# Editing a nanobody against a DUF503 protein

A site made of strands flanked by a helix and loops poses a mixed chemical problem: a binder has to cover aromatic and aliphatic side chains while supplying hydrogen bond partners for nearby carboxylates and backbone groups. Here the site belonged to a DUF503 domain-containing protein from a Poribacteria bacterium, and the binder was a nanobody (VHH). All structures and outcomes were predicted computationally, and none was verified by experiment.

Target sequence: MVVGICTLYLVLPSGSSLKEKRQVVNSIRDRIKSRYNVSIAEVDNHNSIRQITIGIACVSNSLGHARKIMSNIIEFVGQNYIYETFDYEVEII

Starting nanobody: QVQLQESGGGLVQAGGSLRLSCAASGSIISSYNITWYRQAPGKQREWVATMLRDGSLYYASSVEGRFTLSRDNAKNTVYLQMNSLKPEDTAVYYCNLARQGEGYWGQGTQVTVSS

Co-folded model of the target and the binder:
Amino acid sequence: MVVGICTLYLVLPSGSSLKEKRQVVNSIRDRIKSRYNVSIAEVDNHNSIRQITIGIACVSNSLGHARKIMSNIIEFVGQNYIYETFDYEVEII
Amino acid sequence: QVQLQESGGGLVQAGGSLRLSCAASGSIISSYNITWYRQAPGKQREWVATMLRDGSLYYASSVEGRFTLSRDNAKNTVYLQMNSLKPEDTAVYYCNLARQGEGYWGQGTQVTVSS
Repeated sequence: MVVGICTLYLVLPSGSSLKEKRQVVNSIRDRIKSRYNVSIAEVDNHNSIRQITIGIACVSNSLGHARKIMSNIIEFVGQNYIYETFDYEVEII
Repeated sequence: QVQLQESGGGLVQAGGSLRLSCAASGSIISSYNITWYRQAPGKQREWVATMLRDGSLYYASSVEGRFTLSRDNAKNTVYLQMNSLKPEDTAVYYCNLARQGEGYWGQGTQVTVSS
């Protein structure tokens, strides 16, 4: 049994509002949850207008499957949102 | 104080190869996640590939198998080797160093792939 863990860090463009941040966080959470069998939540920077920190976890019996899920999520977020900076960390334990 | 210099762009025919470089000064490049982005005229900036601090590699599906990241810590430089280039790869390529969402950008280097 392996556990895949991904932390996403986004910085929204300057001039973003808290409403725009909430829309982005909700969109990421809802779209990832509907596409992948993962647990997902905003885990830090809740009061920041521009900074988004999202935690994602999955359980798998395969290291390759866990890495593929995280890779798909990273690509999905990287290609479908507007940001100043997109960063992430992945750990499989 | 961290400064990035991209280089290695140019004009190449489809099917050709280029190697982009991103040289850093003012900090150690291995302390950061390193990401290449690209932007074509009139289009949204696109994520291309990331090397995490631990050396793990992630690629956009459109470039996987064709592009390869590597790092030379002695030269404080990361490379993007681009093979089997297509006209769709034409863009300004940007290097970004990031740590928990804070980061530094280079000025970009133009890549043009002719048909």

Numbering runs sequentially along each chain, without an antibody numbering scheme. Each variant was made by editing the current lead, initially the starting nanobody.

## 1. Positions 50, 58 and 98

With T to E at position 50, Y to F at position 58 and A to G at position 98, the variant was expected to be a much weaker binder. It could not be placed reliably. Binder T50 had hydrogen-bonded to target Y88, and a carboxylate may fit poorly beside that ring, although no edit was isolated.

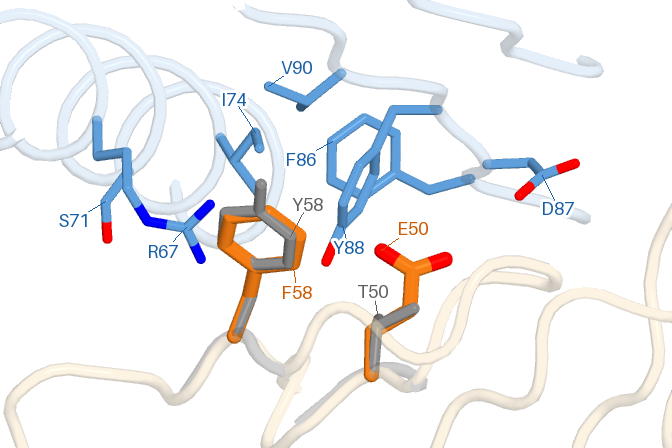
Y to F at position 58 and T to E at position 50, overlaid on the earlier pose near target I74 and Y88, with old side chains gray, new ones orange and target residues blue. In every panel, a dashed line is a polar contact in that particular model; the discussion ignores those that don't recur across predictions.

## 2. Positions 52, 98 and 101

A much weaker binder was predicted from L to V at position 52, A to K at position 98 and G to R at position 101. Binder L52 had rested against target Y88 and V90, and binder A98 against target D87. Despite the positive charges added near that aspartate, no dependable complex emerged.

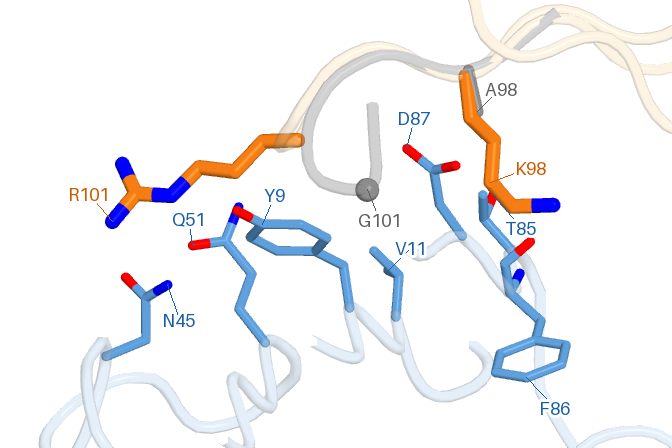
G to R at position 101 and A to K at position 98, overlaid on the earlier pose near target Y9 and D87.

## 3. Positions 58, 99 and 100

Combining Y to R at position 58, R to L at position 99 and Q to N at position 100 was expected to weaken binding greatly. The new contacts were uncertain. Losing the ring of binder Y58, which had covered target S71, I74 and V90, may have contributed.

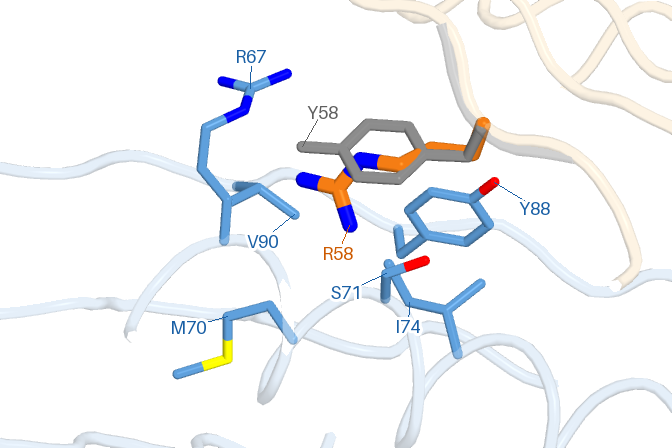
Y to R at position 58, overlaid on the earlier pose near target S71, I74 and V90.

## 4. Position 98

The variant with A to Q at position 98 was expected to be a weaker binder. Its placement was unreliable, but the binder's alanine had sat directly against target D87, suggesting little room for a longer side chain.

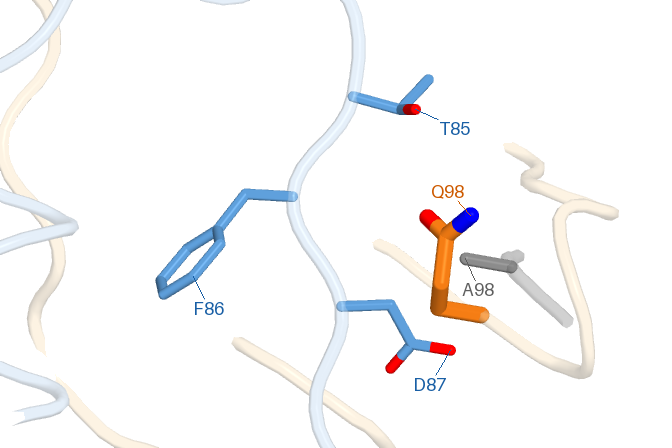
A to Q at position 98, with target T85, F86 and D87.

## 5. Position 35

Changing T to Y at position 35 gave a much stronger predicted binder, which became the current lead. In CDR1, threonine had made no consistent contact. Tyrosine lay against target D87 and Y88, hydrogen-bonding to the aspartate and to the Y88 backbone. Its reach and terminal hydroxyl probably explained the gain in this background.

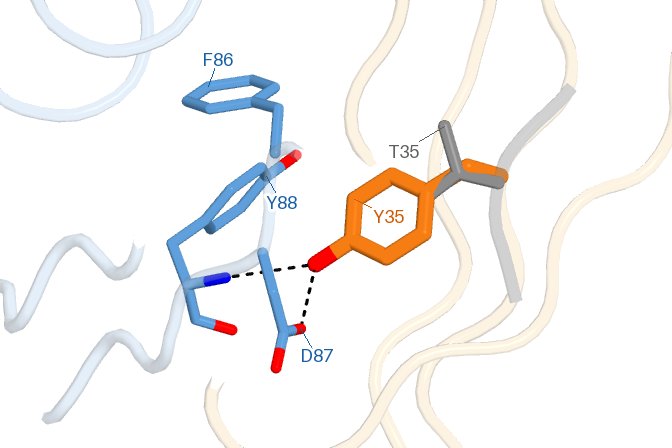
T to Y at position 35, with target F86, D87 and Y88.

## 6. Positions 35, 52 and 101

After Y to K at position 35, L to R at position 52 and G to L at position 101, the nanobody was expected to be a much weaker binder. Binder R52 formed a salt bridge with target D87, and binder L101 met target Y9, V11 and Q51. However, binder K35 exchanged the tyrosine's contacts for a hydrogen bond to the target F86 backbone, and binder N33 lost its bonds to target Y88 and E89. The losses apparently outweighed the gains.

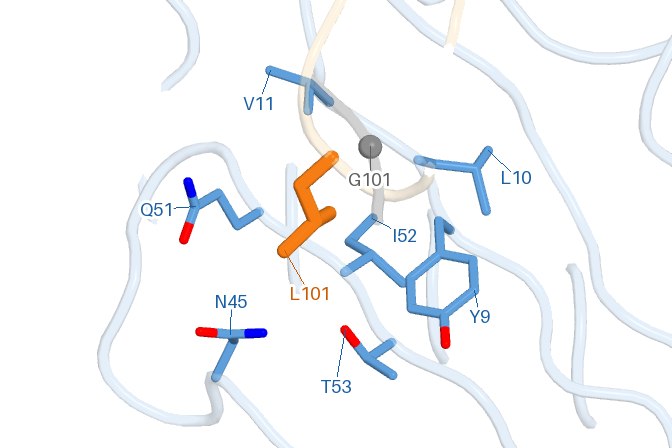
G to L at position 101, with target Y9, V11 and Q51.

## 7. Positions 53, 58 and 100

R to V at position 53, Y to W at position 58 and Q to L at position 100 left predicted binding about the same and were not retained. The salt bridge from binder R53 to target E89 disappeared, while binder W58 extended the packing to target R67 and M70 but lost the hydrogen bond to R67. These changes may have cancelled out or simply mattered little.

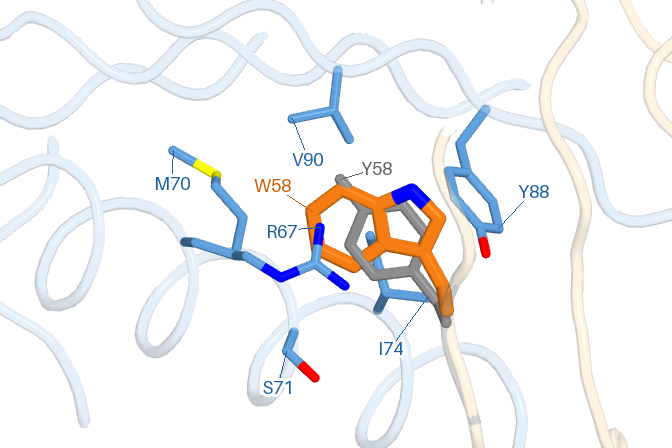
Y to W at position 58, with target R67, M70 and I74.

## 8. Positions 50, 98 and 100

The variant carrying T to I at position 50, A to Y at position 98 and Q to I at position 100 was expected to be a far weaker binder. Without a trustworthy structure, crowding at target D87 and removal of the hydroxyl bonded to target Y88 both remained plausible causes.

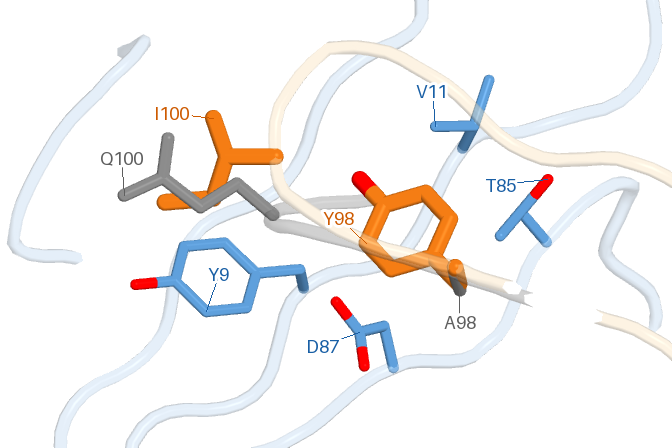
Q to I at position 100 and A to Y at position 98, overlaid on the earlier pose near target Y9 and D87.

## 9. Position 100

Q to E at position 100 made little difference to expected binding, and the current lead stood. Both residues leaned on target Y9 and bonded to target D87 through their own backbone, which may explain the indifference to charge.

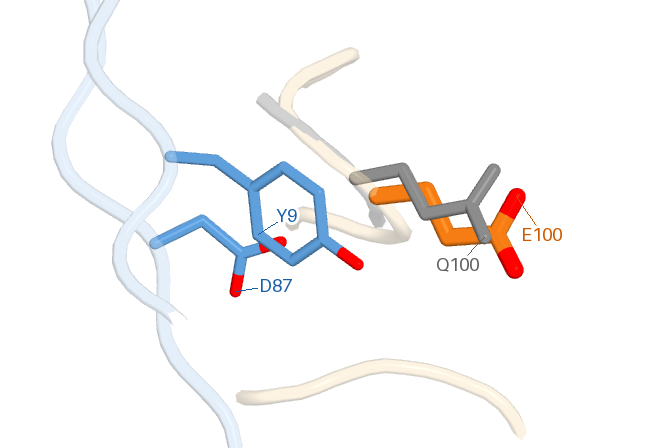
Q to E at position 100, with target Y9 and D87.

## 10. Position 33

N to L at position 33 was expected to produce a much weaker binder. In CDR1, asparagine had hydrogen-bonded to target D87, E89 and the backbone of Y88. Leucine is similar in size but has no polar side-chain atoms, a likely reason that no convincing complex formed.

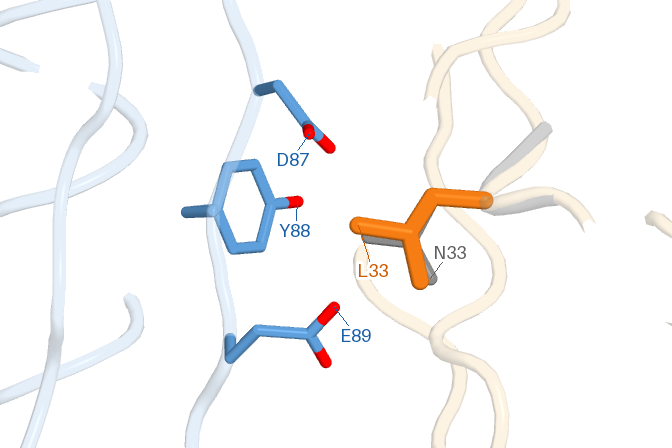
N to L at position 33, overlaid on the earlier pose near target D87, Y88 and E89.

## 11. Positions 33, 58 and 100

With N to Y at position 33, Y to M at position 58 and Q to N at position 100, predicted binding fell sharply. The variant's orientation was unresolved. Both the amide of binder N33 and the ring of binder Y58 were gone, and either loss could have contributed.

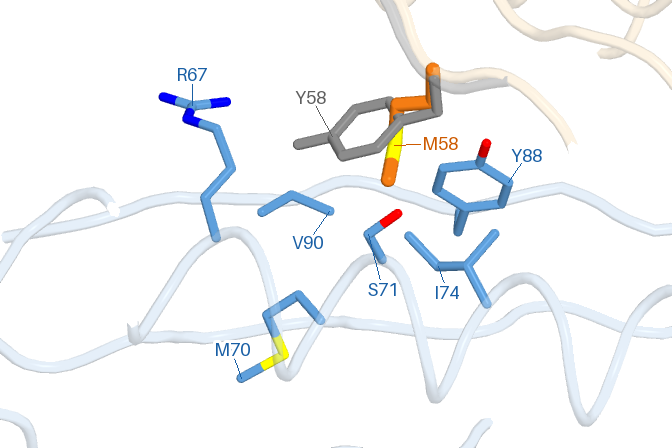
Y to M at position 58, overlaid on the earlier pose near target R67, I74 and Y88.

## 12. Positions 50, 54 and 98

T to V at position 50, D to T at position 54 and A to S at position 98 were together expected to make a much weaker binder. No contacts could be assigned securely. Valine resembles threonine in shape but cannot hydrogen-bond to target Y88, a possible cause that this combination did not isolate.

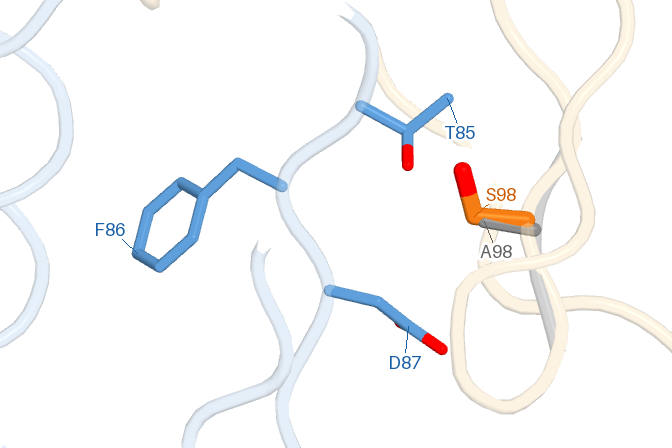
A to S at position 98, with target T85, F86 and D87.

## 13. Positions 98, 100 and 101

The variant with A to S at position 98, Q to E at position 100 and G to F at position 101 was expected to be a stronger binder and became the current lead. In CDR3, S98 and E100 preserved their predecessors' contacts. Binder G101 had offered a backbone hydrogen bond to target D87, whereas F101 spread over target Y9, L10, V11, N45, Q51 and I52. Covering this partly nonpolar patch plausibly helped, although phenylalanine was not tested alone.

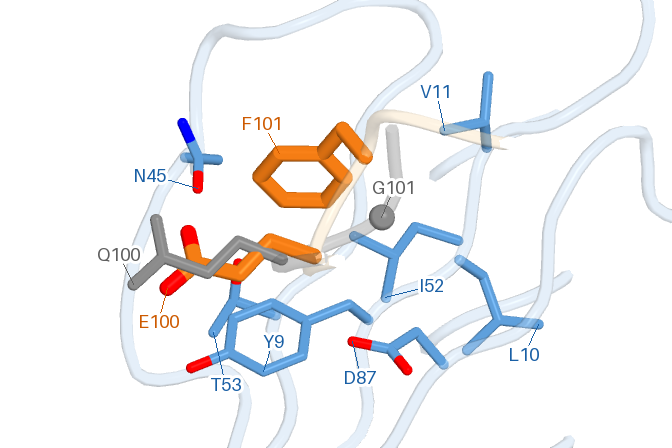
G to F at position 101 and Q to E at position 100, with target Y9, V11 and I52.

## 14. Position 102

E to V at position 102 yielded a binder of similar expected strength and was set aside. Both side chains only grazed target T85, so their chemistry probably counted for little.

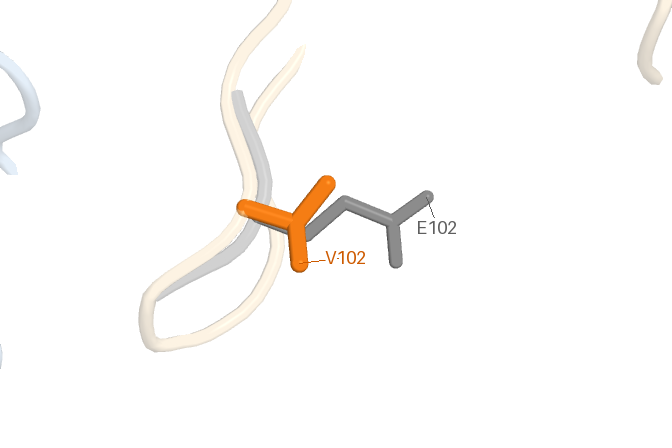
E to V at position 102, with no target residue near enough to draw.

## 15. Positions 35, 100 and 102

Y to T at position 35, E to K at position 100 and E to V at position 102 were expected to give a stronger binder, and all were carried forward. Binder T35 gave up the tyrosine's contacts but now hydrogen-bonded to target Y88, as did framework W47, while binder S98 gained a bond to target D87. Binder K100 and V102 kept the previous contacts. A more positive CDR3 may have suited this acidic strand, but the contacts did not establish why tyrosine had become dispensable.

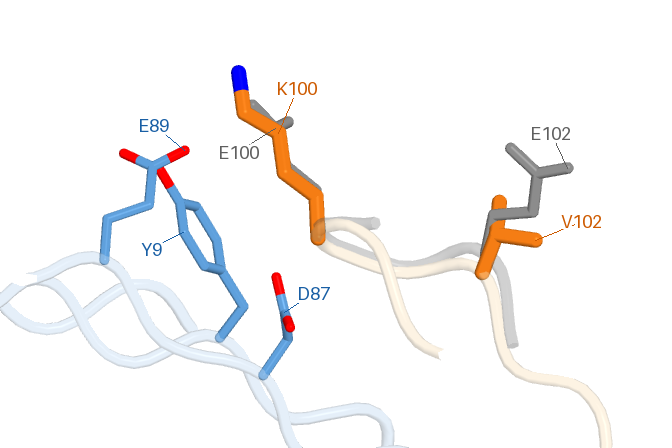
E to K at position 100 and E to V at position 102, with target Y9, D87 and E89.

## 16. Position 98

S to W at position 98 led to a far weaker predicted binder, with no credible placement. Serine had nestled against target D87 and hydrogen-bonded to it. The indole was probably too bulky, consistent with the glutamine result.

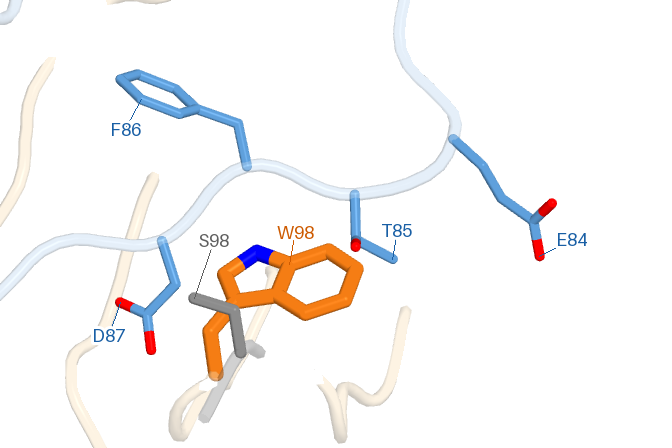
S to W at position 98, with target T85, F86 and D87.

## 17. Position 33

With N to W at position 33, the nanobody was expected to be a much weaker binder. Its geometry was uncertain, but tryptophan presumably could not reproduce the compact amide's bonds to target D87 and the Y88 backbone.

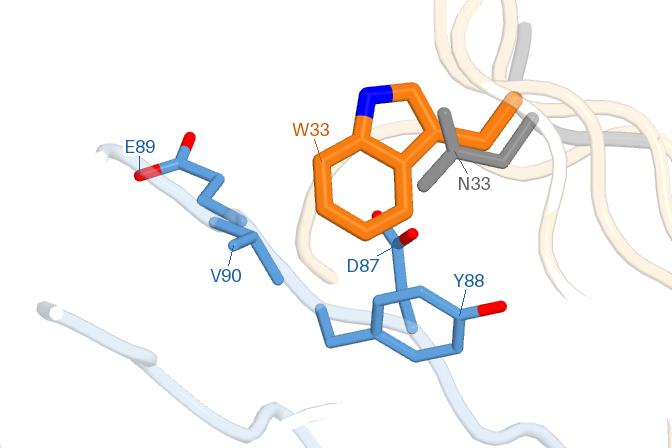
N to W at position 33, overlaid on the earlier pose near target D87, Y88 and E89.

## The final design and the target's preferences

Variant 15 was the best overall: QVQLQESGGGLVQAGGSLRLSCAASGSIISSYNITWYRQAPGKQREWVATMLRDGSLYYASSVEGRFTLSRDNAKNTVYLQMNSLKPEDTAVYYCNLSRKFVGYWGQGTQVTVSS

It was expected to be a much stronger binder than the start, and its interface was modelled with confidence. Its net edits all lay in CDR3: A to S at position 98, Q to K at position 100, G to F at position 101 and E to V at position 102.

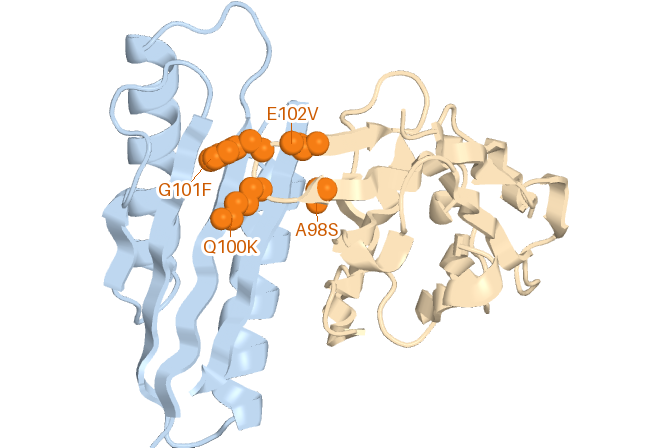
The final complex, with the target pale blue, the binder pale orange and side chains that differ from the start as orange spheres.

The predictions favored compact hydrogen-bonding side chains around target D87 and Y88: binder N33, T50 and S98, with alanine also accommodated at 98. Binder position 35 benefited from tyrosine with the original CDR3, while threonine served with the final one.

Around this polar center they favored nonpolar cover, with binder F101 on target Y9 and V11, binder L52 on target Y88 and V90, and an aromatic residue at binder position 58. The unedited framework residues Y37 and W47 covered target Y83 and the helix, respectively. Binder positions 100 and 102 accepted varied chemistry.

The predictions argued most directly against replacing binder N33 with hydrophobic residues or placing long or bulky side chains at position 98. On evidence from combined edits only, they also disfavored removing the hydroxyl at position 50 or the ring at position 58.